# A helical minibinder against a Cytophagales DUF2846 domain-containing protein

The starting design is a 74-residue minibinder that sets two helices against a DUF2846 domain-containing protein from Cytophagales. All structures and effects here come from a prediction model, and real binding may differ.

Target sequence: MKNIILLSLFTALVSLNAFGQEFPQPSKGKSLVYFARVSGAGAIINFKYFDGEKYLGKMNGVHYFAYECDPGEHVFWVAAENRDYVTADLQPDATYILEVRPVPGVIKAAVQLNPVSPDNTRIVKRVKKIMAKKEPKALKGQEEDMSFFIKNGMERYEAVKGKAKVAVVDPSWTF

Starting design: NEEEKEEIEEIIKIIQEKKAILGIIFDILEELKDENKNDKEKYDKIIELIKLVVKEDWELAKIEDELEDILDEM

Predicted starting complex, target first:
């Protein structure tokens, strides 16, 4: 009798939490990472997206995509005129947001890759606005041979890892 | 009020349409740049034109971002 009542309350609480969440969740045991460009700055310019040595593709515009991956350690990075890196130790069954911020470059654009706190209400609201209007982007360019680019990008990461300029995803900044 | 929201949203839509046109211009200039790799004078001139298009896109985006901030506060 007690276990049945407790299970019913737990099921109801889980259901209420599911209705209160506005972000999709990953498959069980996986992590889900949103890469979102919420500013129109440099919107005409494609950026390239990576998880360690895996090329995810390219995306321009005010847009987003969702990347389901294994939990644990990751090095996410984005390439424009520069490269910007974040490290993560992702929790399973959790959703994270990375803001892809265009900044002025020499000719076109550079990029900042910023983990998003749930308390960053401005960015969270803008991501929700984009998601209400647009489906996740199907990235392009995956057929390109990026092996040399990846080698150079990860060599650069090894030179800068552990420095303050490499942001770390707070594993509790879930959505 | 709702009327002010609609006016701001209309301006944002116009800005987005202009930026889409700039995107077409940018793509054409990128192709012209590649077609003229062996003509240094044309190549450098096309790069300067690309910079102007990118600058205009950035200026429009600043207006768009500020208008979105106003909407977020309404």
């Amino acid at each position: 009798m007690k276990n049945i009542i407790l299970l019913s309350l737990f099921t109801a609480l889980v259901s209420l939490n599911a209705f209160g969440q506005e972000f999709p969740q990953p498959s069980k045991g996986k992590s889900l990472v949103y890469f979102a460009r919420v500013s129109g700055a440099g919107a005409i310019i494609n950026f390239k997206y990576f998880d360690g040595e895996k090329y995810l593709g390219k995306m321009n515009g005010v847009h987003y995509f969702a990347y389901e991956c294994d939990p644990g350690e990751h090095v996410f990075w984005v390439a424009a005129e520069n490269r910007d890196y974040v490290t993560a130790d992702l929790q399973p069954d959790a959703t994270y947001i990375l803001e892809v911020r265009p900044v002025p470059g020499v000719i076109k654009a550079a990029v900042q890759l910023n983990p998003v706190s749930p308390d960053n209400t401005r960015i969270v609201k803008r991501v929700k606005k984009i998601m209400a209007k647009k489906e996740p982007k199907a990235l392009k360019g995956q057929e390109e041979d990026m092996s040399f680019f990846i080698k150079n990008g990860m060599e650069r990461y090894e030179a800068v890892k552990g420095k303050a300029k490499v942001a770390v995803v707070d594993p509790s900044w879930t959505f | 009020n709702e009327e002010e929201k609609e006016e701001i949203e209309e301006i944002i839509k116009i800005i987005q349409e202009k930026k889409a046109i700039l995107g077409i211009i940018f793509d054409i200039l990128e192709e012209l740049k590649d077609e003229n790799k062996n003509d240094k004078e044309k190549y450098d001139k096309i790069i300067e034109l690309i910079k102007l298009v990118v600058k205009e896109d950035w200026e429009l985006a600043k207006i768009e971002d500020e208008l979105e901030d106003i909407l977020d506060e309404m």

The binder's second helix supplies most of the interface. Its Asp57, Trp58 and Ala61 lie along the target's Ser39–Ile45 loop, with Trp58 also reaching target Pro102–Pro104. Further along, binder Asp65, Glu68, Asp69 and Asp72 face a basic target helix bearing Arg122, Lys125, Arg126 and Lys129. From the first helix, Lys19 meets target Gly40, while Phe26 and Glu30 meet target Lys108.

Each design is made from, and compared with, the best one so far, called the template.

## Between the target's loops and along its basic helix

Design 1 combines K19Y and W58F and is predicted to strengthen binding. Binder Phe58 keeps the tryptophan's contacts with target Ala41, Pro102, Val103 and Pro104 and adds Gly42 and Ala109, suggesting that the smaller ring seats better in this nonpolar pocket. Binder Tyr19 still rests on target Gly40 but lacks the lysine's hydrogen bond. Neither mutation can be credited alone, and both enter the template.

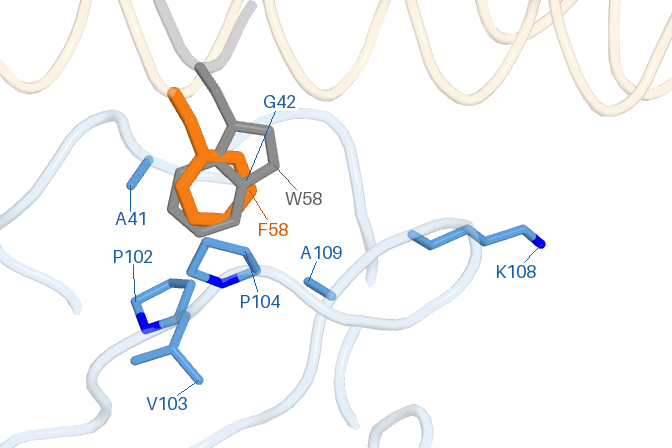
W58F among target Ala41, Gly42, Pro102–Pro104 and Ala109, with the old side chain gray, the new one orange and target residues blue. Here and below, any dashes link polar atoms that lie close in one sampled model; the text follows the consensus of the predictions, so the two can differ.

Design 2, with K51P and E68D, comes out behind in the prediction. In the template, binder Lys51 leans on target Ile107, and binder Glu68 pairs with target Lys129. The model cannot place the variant reliably. Proline may disturb the second helix, and the shorter aspartate may reach its partner less easily.

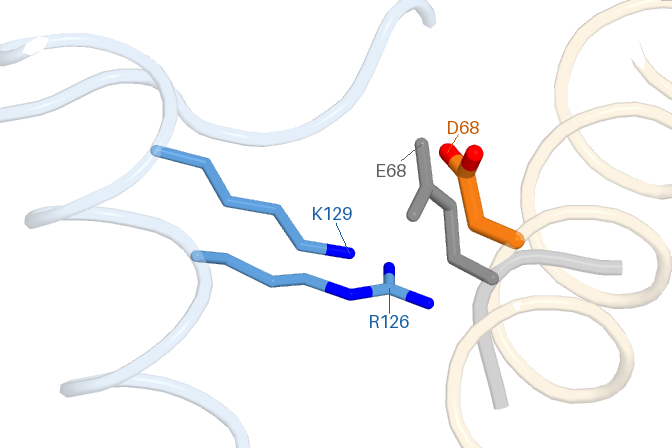
E68D beside target Arg126 and Lys129.

Design 3 carries F58L and A61T and is a far poorer predicted binder. No dependable complex emerges. Leucine removes the ring from the pocket, while branched threonine may crowd target Gly40 and Ala41, where binder Ala61 sits.

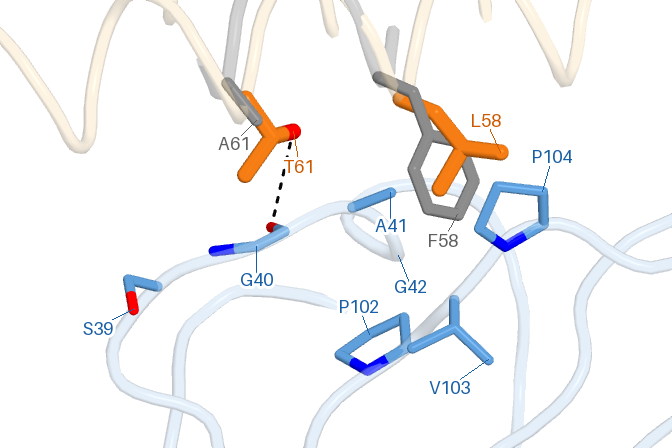
F58L and A61T near target Ser39–Gly42 and Pro102–Pro104.

Design 4 makes the single mutation V54E, which is predicted to weaken binding greatly. Binder Val54 nestles against target Ile45 and Lys108 in the template. The variant's placement is uncertain, but burying a carboxylate beside isoleucine plausibly costs more than the nearby lysine can repay.

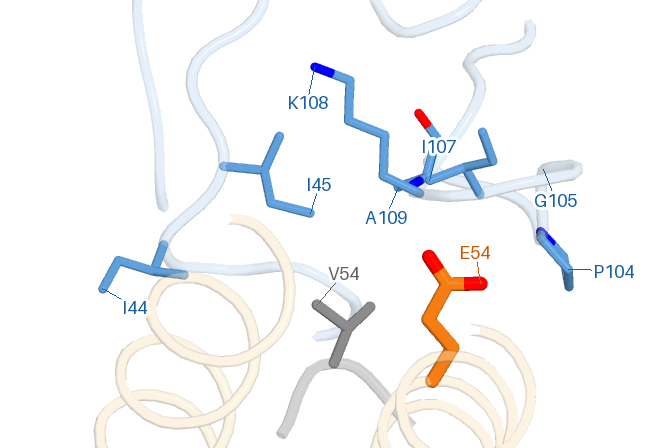
V54E with target Ile44, Ile45, Ile107 and Lys108.

Design 5, pairing Y19F with D69Y, is much less likely to bind, by the model. Binder residue 19 loses only a hydroxyl near target Gly40, whereas residue 69 loses the charge that pairs with target Arg122 and Arg126. Those salt bridges seem the likelier cause, though the mutations are not separated and no trustworthy pose is available.

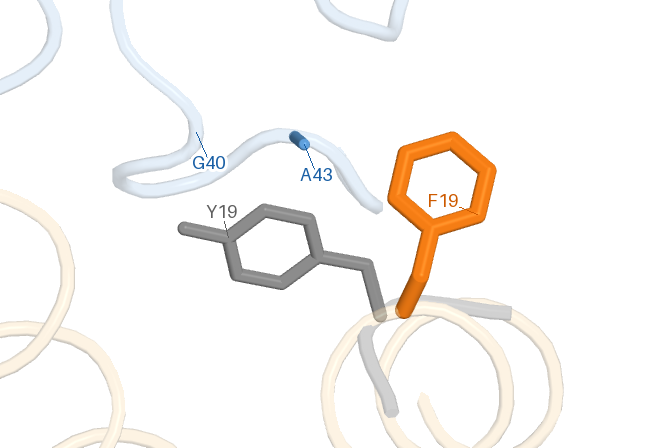
Y19F near target Gly40 and Ala43, with the variant laid onto the template's pose.

Design 6 brings I47V and F58L, for a predicted loss. Both trim hydrophobic side chains, one facing target Ile107 and the other in the pocket beside target Pro102. Looser packing is a reasonable guess, although the model settles on no clear arrangement.

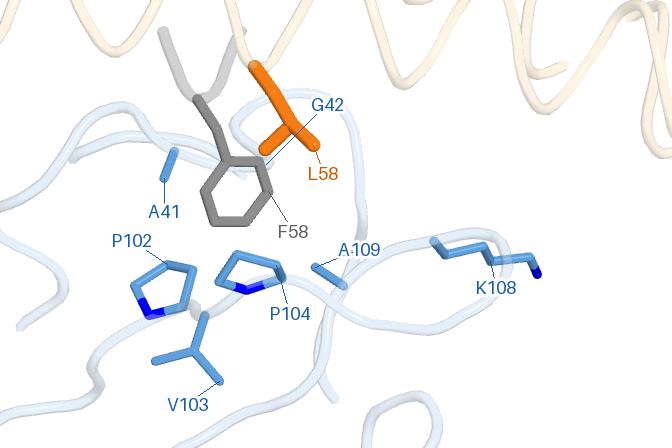
F58L amid target Ala41, Gly42, Pro102–Pro104 and Ala109.

Design 7 has F58L alone and is a poorer predicted binder. Its pose is also unresolved, but leucine probably fills the pocket less well than a flat ring. The loss is smaller than in design 3, which suggests that A61T does harm of its own there.

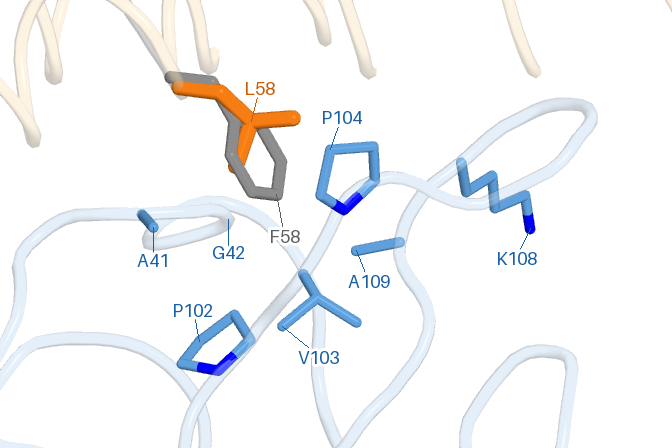
F58L facing target Ala41, Val103, Pro104 and Ala109.

Design 8, with F58M and D69S, is predicted to weaken binding. Flexible methionine replaces the pocket's rigid ring, and serine cannot form salt bridges with target Arg122 and Arg126. Either could be responsible, and there is no reliable structure to consult. Design 1 remains the template.

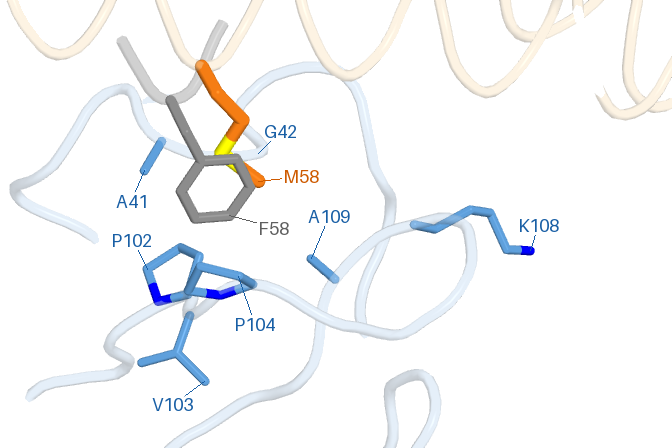
F58M with target Ala41, Gly42, Pro102–Pro104 and Ala109.

## Around the Ser39–Ile45 loop

Design 9 introduces A61G and comes out ahead in the prediction. Without its methyl group, binder residue 61 only grazes target Gly40 and Ala41. Hydrogen bonds appear around it, from binder Tyr19 and Asp57 to the backbone of target Gly40 and Ile44, respectively, and from binder Asp65 to target Ser39. Glycine usually costs helix stability, but here the extra room may let the loop settle closer. Gly61 joins the template.

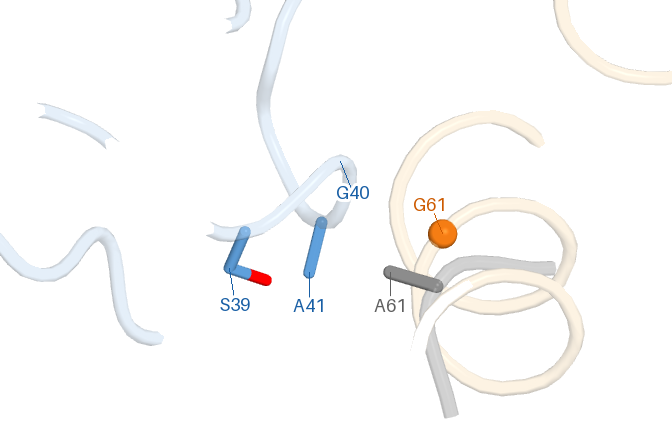
A61G opposite target Ser39, Gly40 and Ala41.

Design 10 combines F26M and D65Q and is less likely to bind, by the model. Binder Met26 keeps the contact with target Ile44 but loses Lys108. Binder Gln65 gives up hydrogen bonds to target Ser39, Gly40 and Arg126 and merely brushes the surface. New contacts elsewhere, including binder Leu22 against target Ile44, apparently do not compensate.

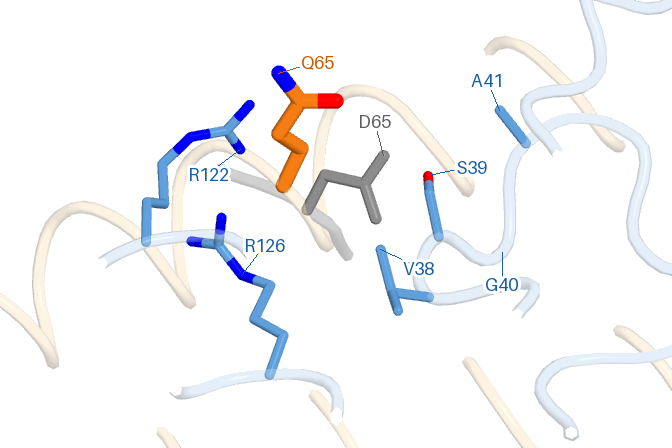
D65Q near target Ser39, Gly40, Arg122 and Arg126.

Design 11, carrying F58Y and D65G, gives a large predicted loss. Binder Tyr58 gains hydrogen bonds to the backbone of target Val103 and Lys108 but loses packing against Pro102 and Ala109. Binder Gly65 has no side chain to offer target Ser39, and binder Tyr19 and Asp57 each lose a bond to the loop. Either mutation may be at fault, and added hydrogen bonds evidently do not guarantee a gain.

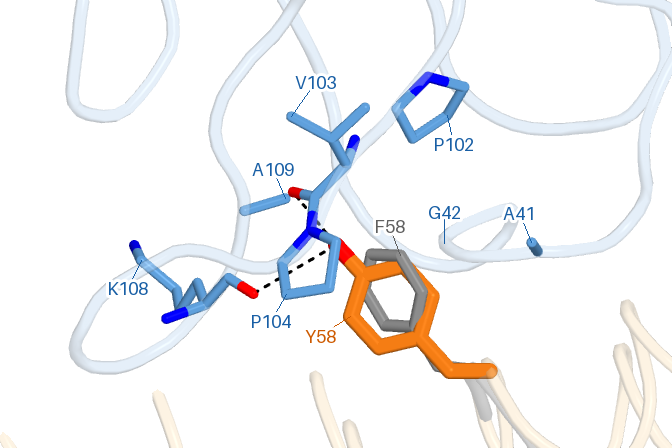
F58Y among target Pro102–Pro104, Lys108 and Ala109.

Design 12 makes one mutation, D57N, and is a far better predicted binder. Binder Asp57 already hydrogen-bonds to the backbone of target Gly42, Ala43 and Ile44. Asn57 keeps these bonds and adds Gly40, while binder Tyr19 and Asp65 release theirs to that residue. An amide can donate as well as accept hydrogen bonds, which probably suits a loop presenting both NH and carbonyl groups. It also avoids partly burying a charge. Asn57 is carried forward.

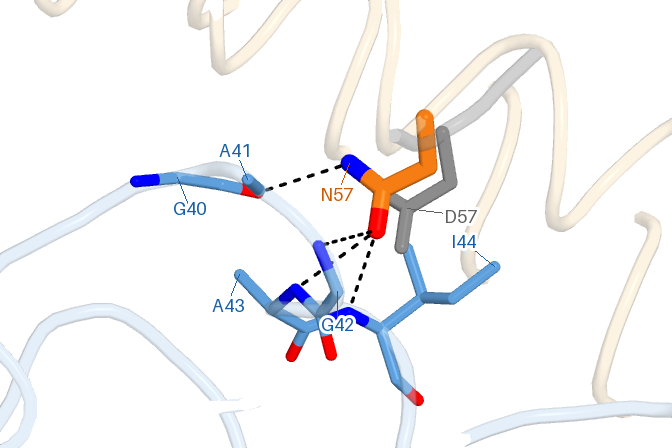
D57N against the target loop from Gly40 to Ile44.

## Toward the Arg122–Lys129 helix

Design 13, with D65E, leaves predicted binding about unchanged. The longer acid trades a hydrogen bond to target Ser39 and a salt bridge with Arg126 for salt bridges with target Arg101 and Arg122. The exchange appears even, and the template keeps Asp65.

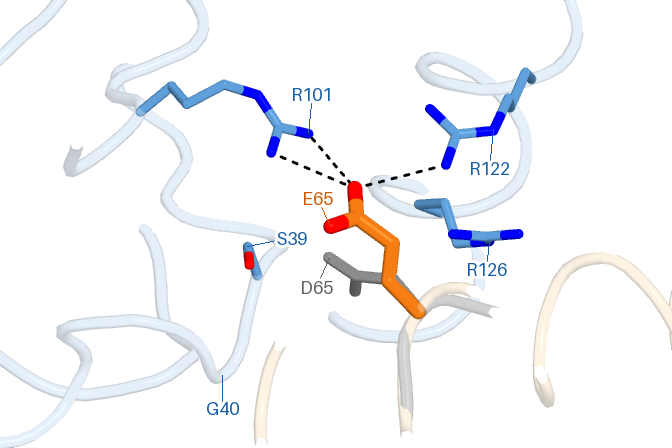
D65E with target Ser39, Arg101, Arg122 and Arg126.

Design 14 pairs D65E with E68L and comes out roughly level in the prediction. Binder Glu65 makes the same trade, while Leu68 forfeits the salt bridge with target Lys129 but still lies against Arg126. That bridge therefore seems dispensable. Design 12 stays the template.

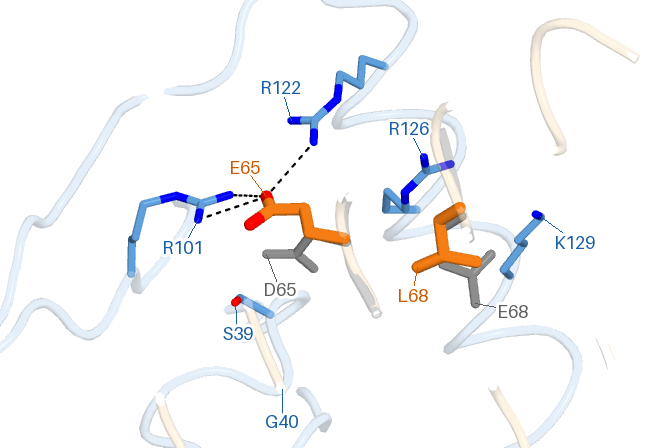
D65E and E68L beside target Arg101, Arg122, Arg126 and Lys129.

Design 15 combines K62Y and E68L and is predicted to strengthen binding. Binder Lys62 hardly reaches target Ala41, whereas Tyr62 presses against it. Binder Leu68 again rests on target Arg126. Since E68L appears neutral in design 14, the tyrosine is the likelier contributor, though it is not tested alone. Both mutations are kept.

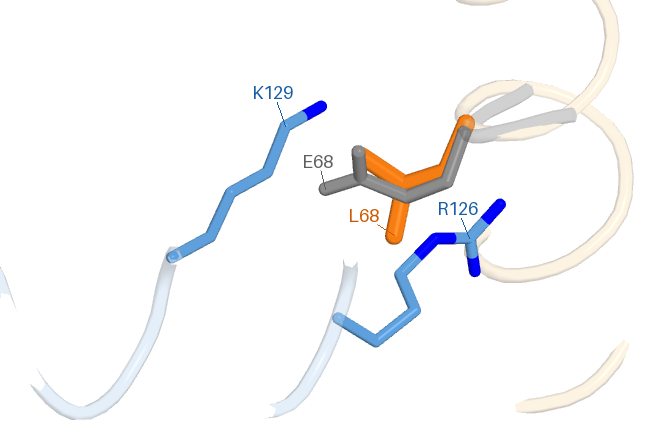
E68L next to target Arg126 and Lys129.

## The whole interface

Design 15 is the best overall. With K19Y, D57N, W58F, A61G, K62Y and E68L, it is a far better predicted binder than the start, and its interface is modelled with confidence.

Final design: NEEEKEEIEEIIKIIQEKYAILGIIFDILEELKDENKNDKEKYDKIIELIKLVVKENFELGYIEDELLDILDEM

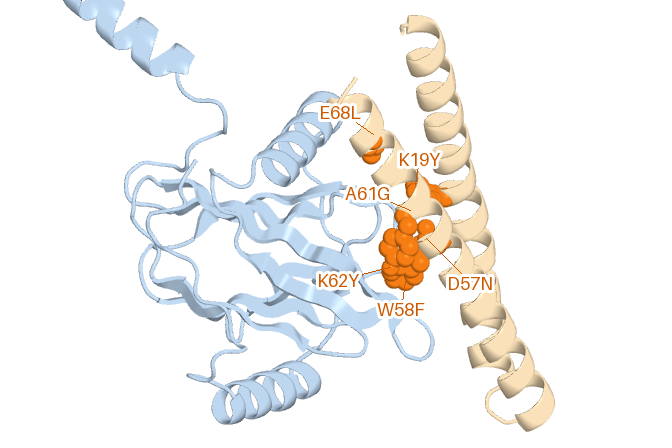
The final complex, with the target pale blue, the binder pale orange and side chains that differ from the start as orange spheres.

The predictions favor a binder that fits closely around the target's Ser39–Ile45 loop. That means a neutral amide at binder position 57 to bond with the backbone, glycine at 61 to leave room, and probably an aromatic ring at 62. Phenylalanine is favored at 58, in the pocket between target Ala41 and Pro102–Pro104. Binder Phe26, Ile47 and Val54 provide the neighboring nonpolar packing, and Tyr19 covers target Gly40.

Against the basic helix, the favored designs keep acids at binder positions 65, 69 and 72. Position 65 accepts either aspartate or glutamate, and 68 tolerates leucine.

The predictions argue directly against glutamate at binder position 54 and leucine at 58. With less certainty, because the mutations come in pairs, they also disfavor proline at 51, threonine at 61, methionine or tyrosine at 58, and removing the acid at 65 or 69.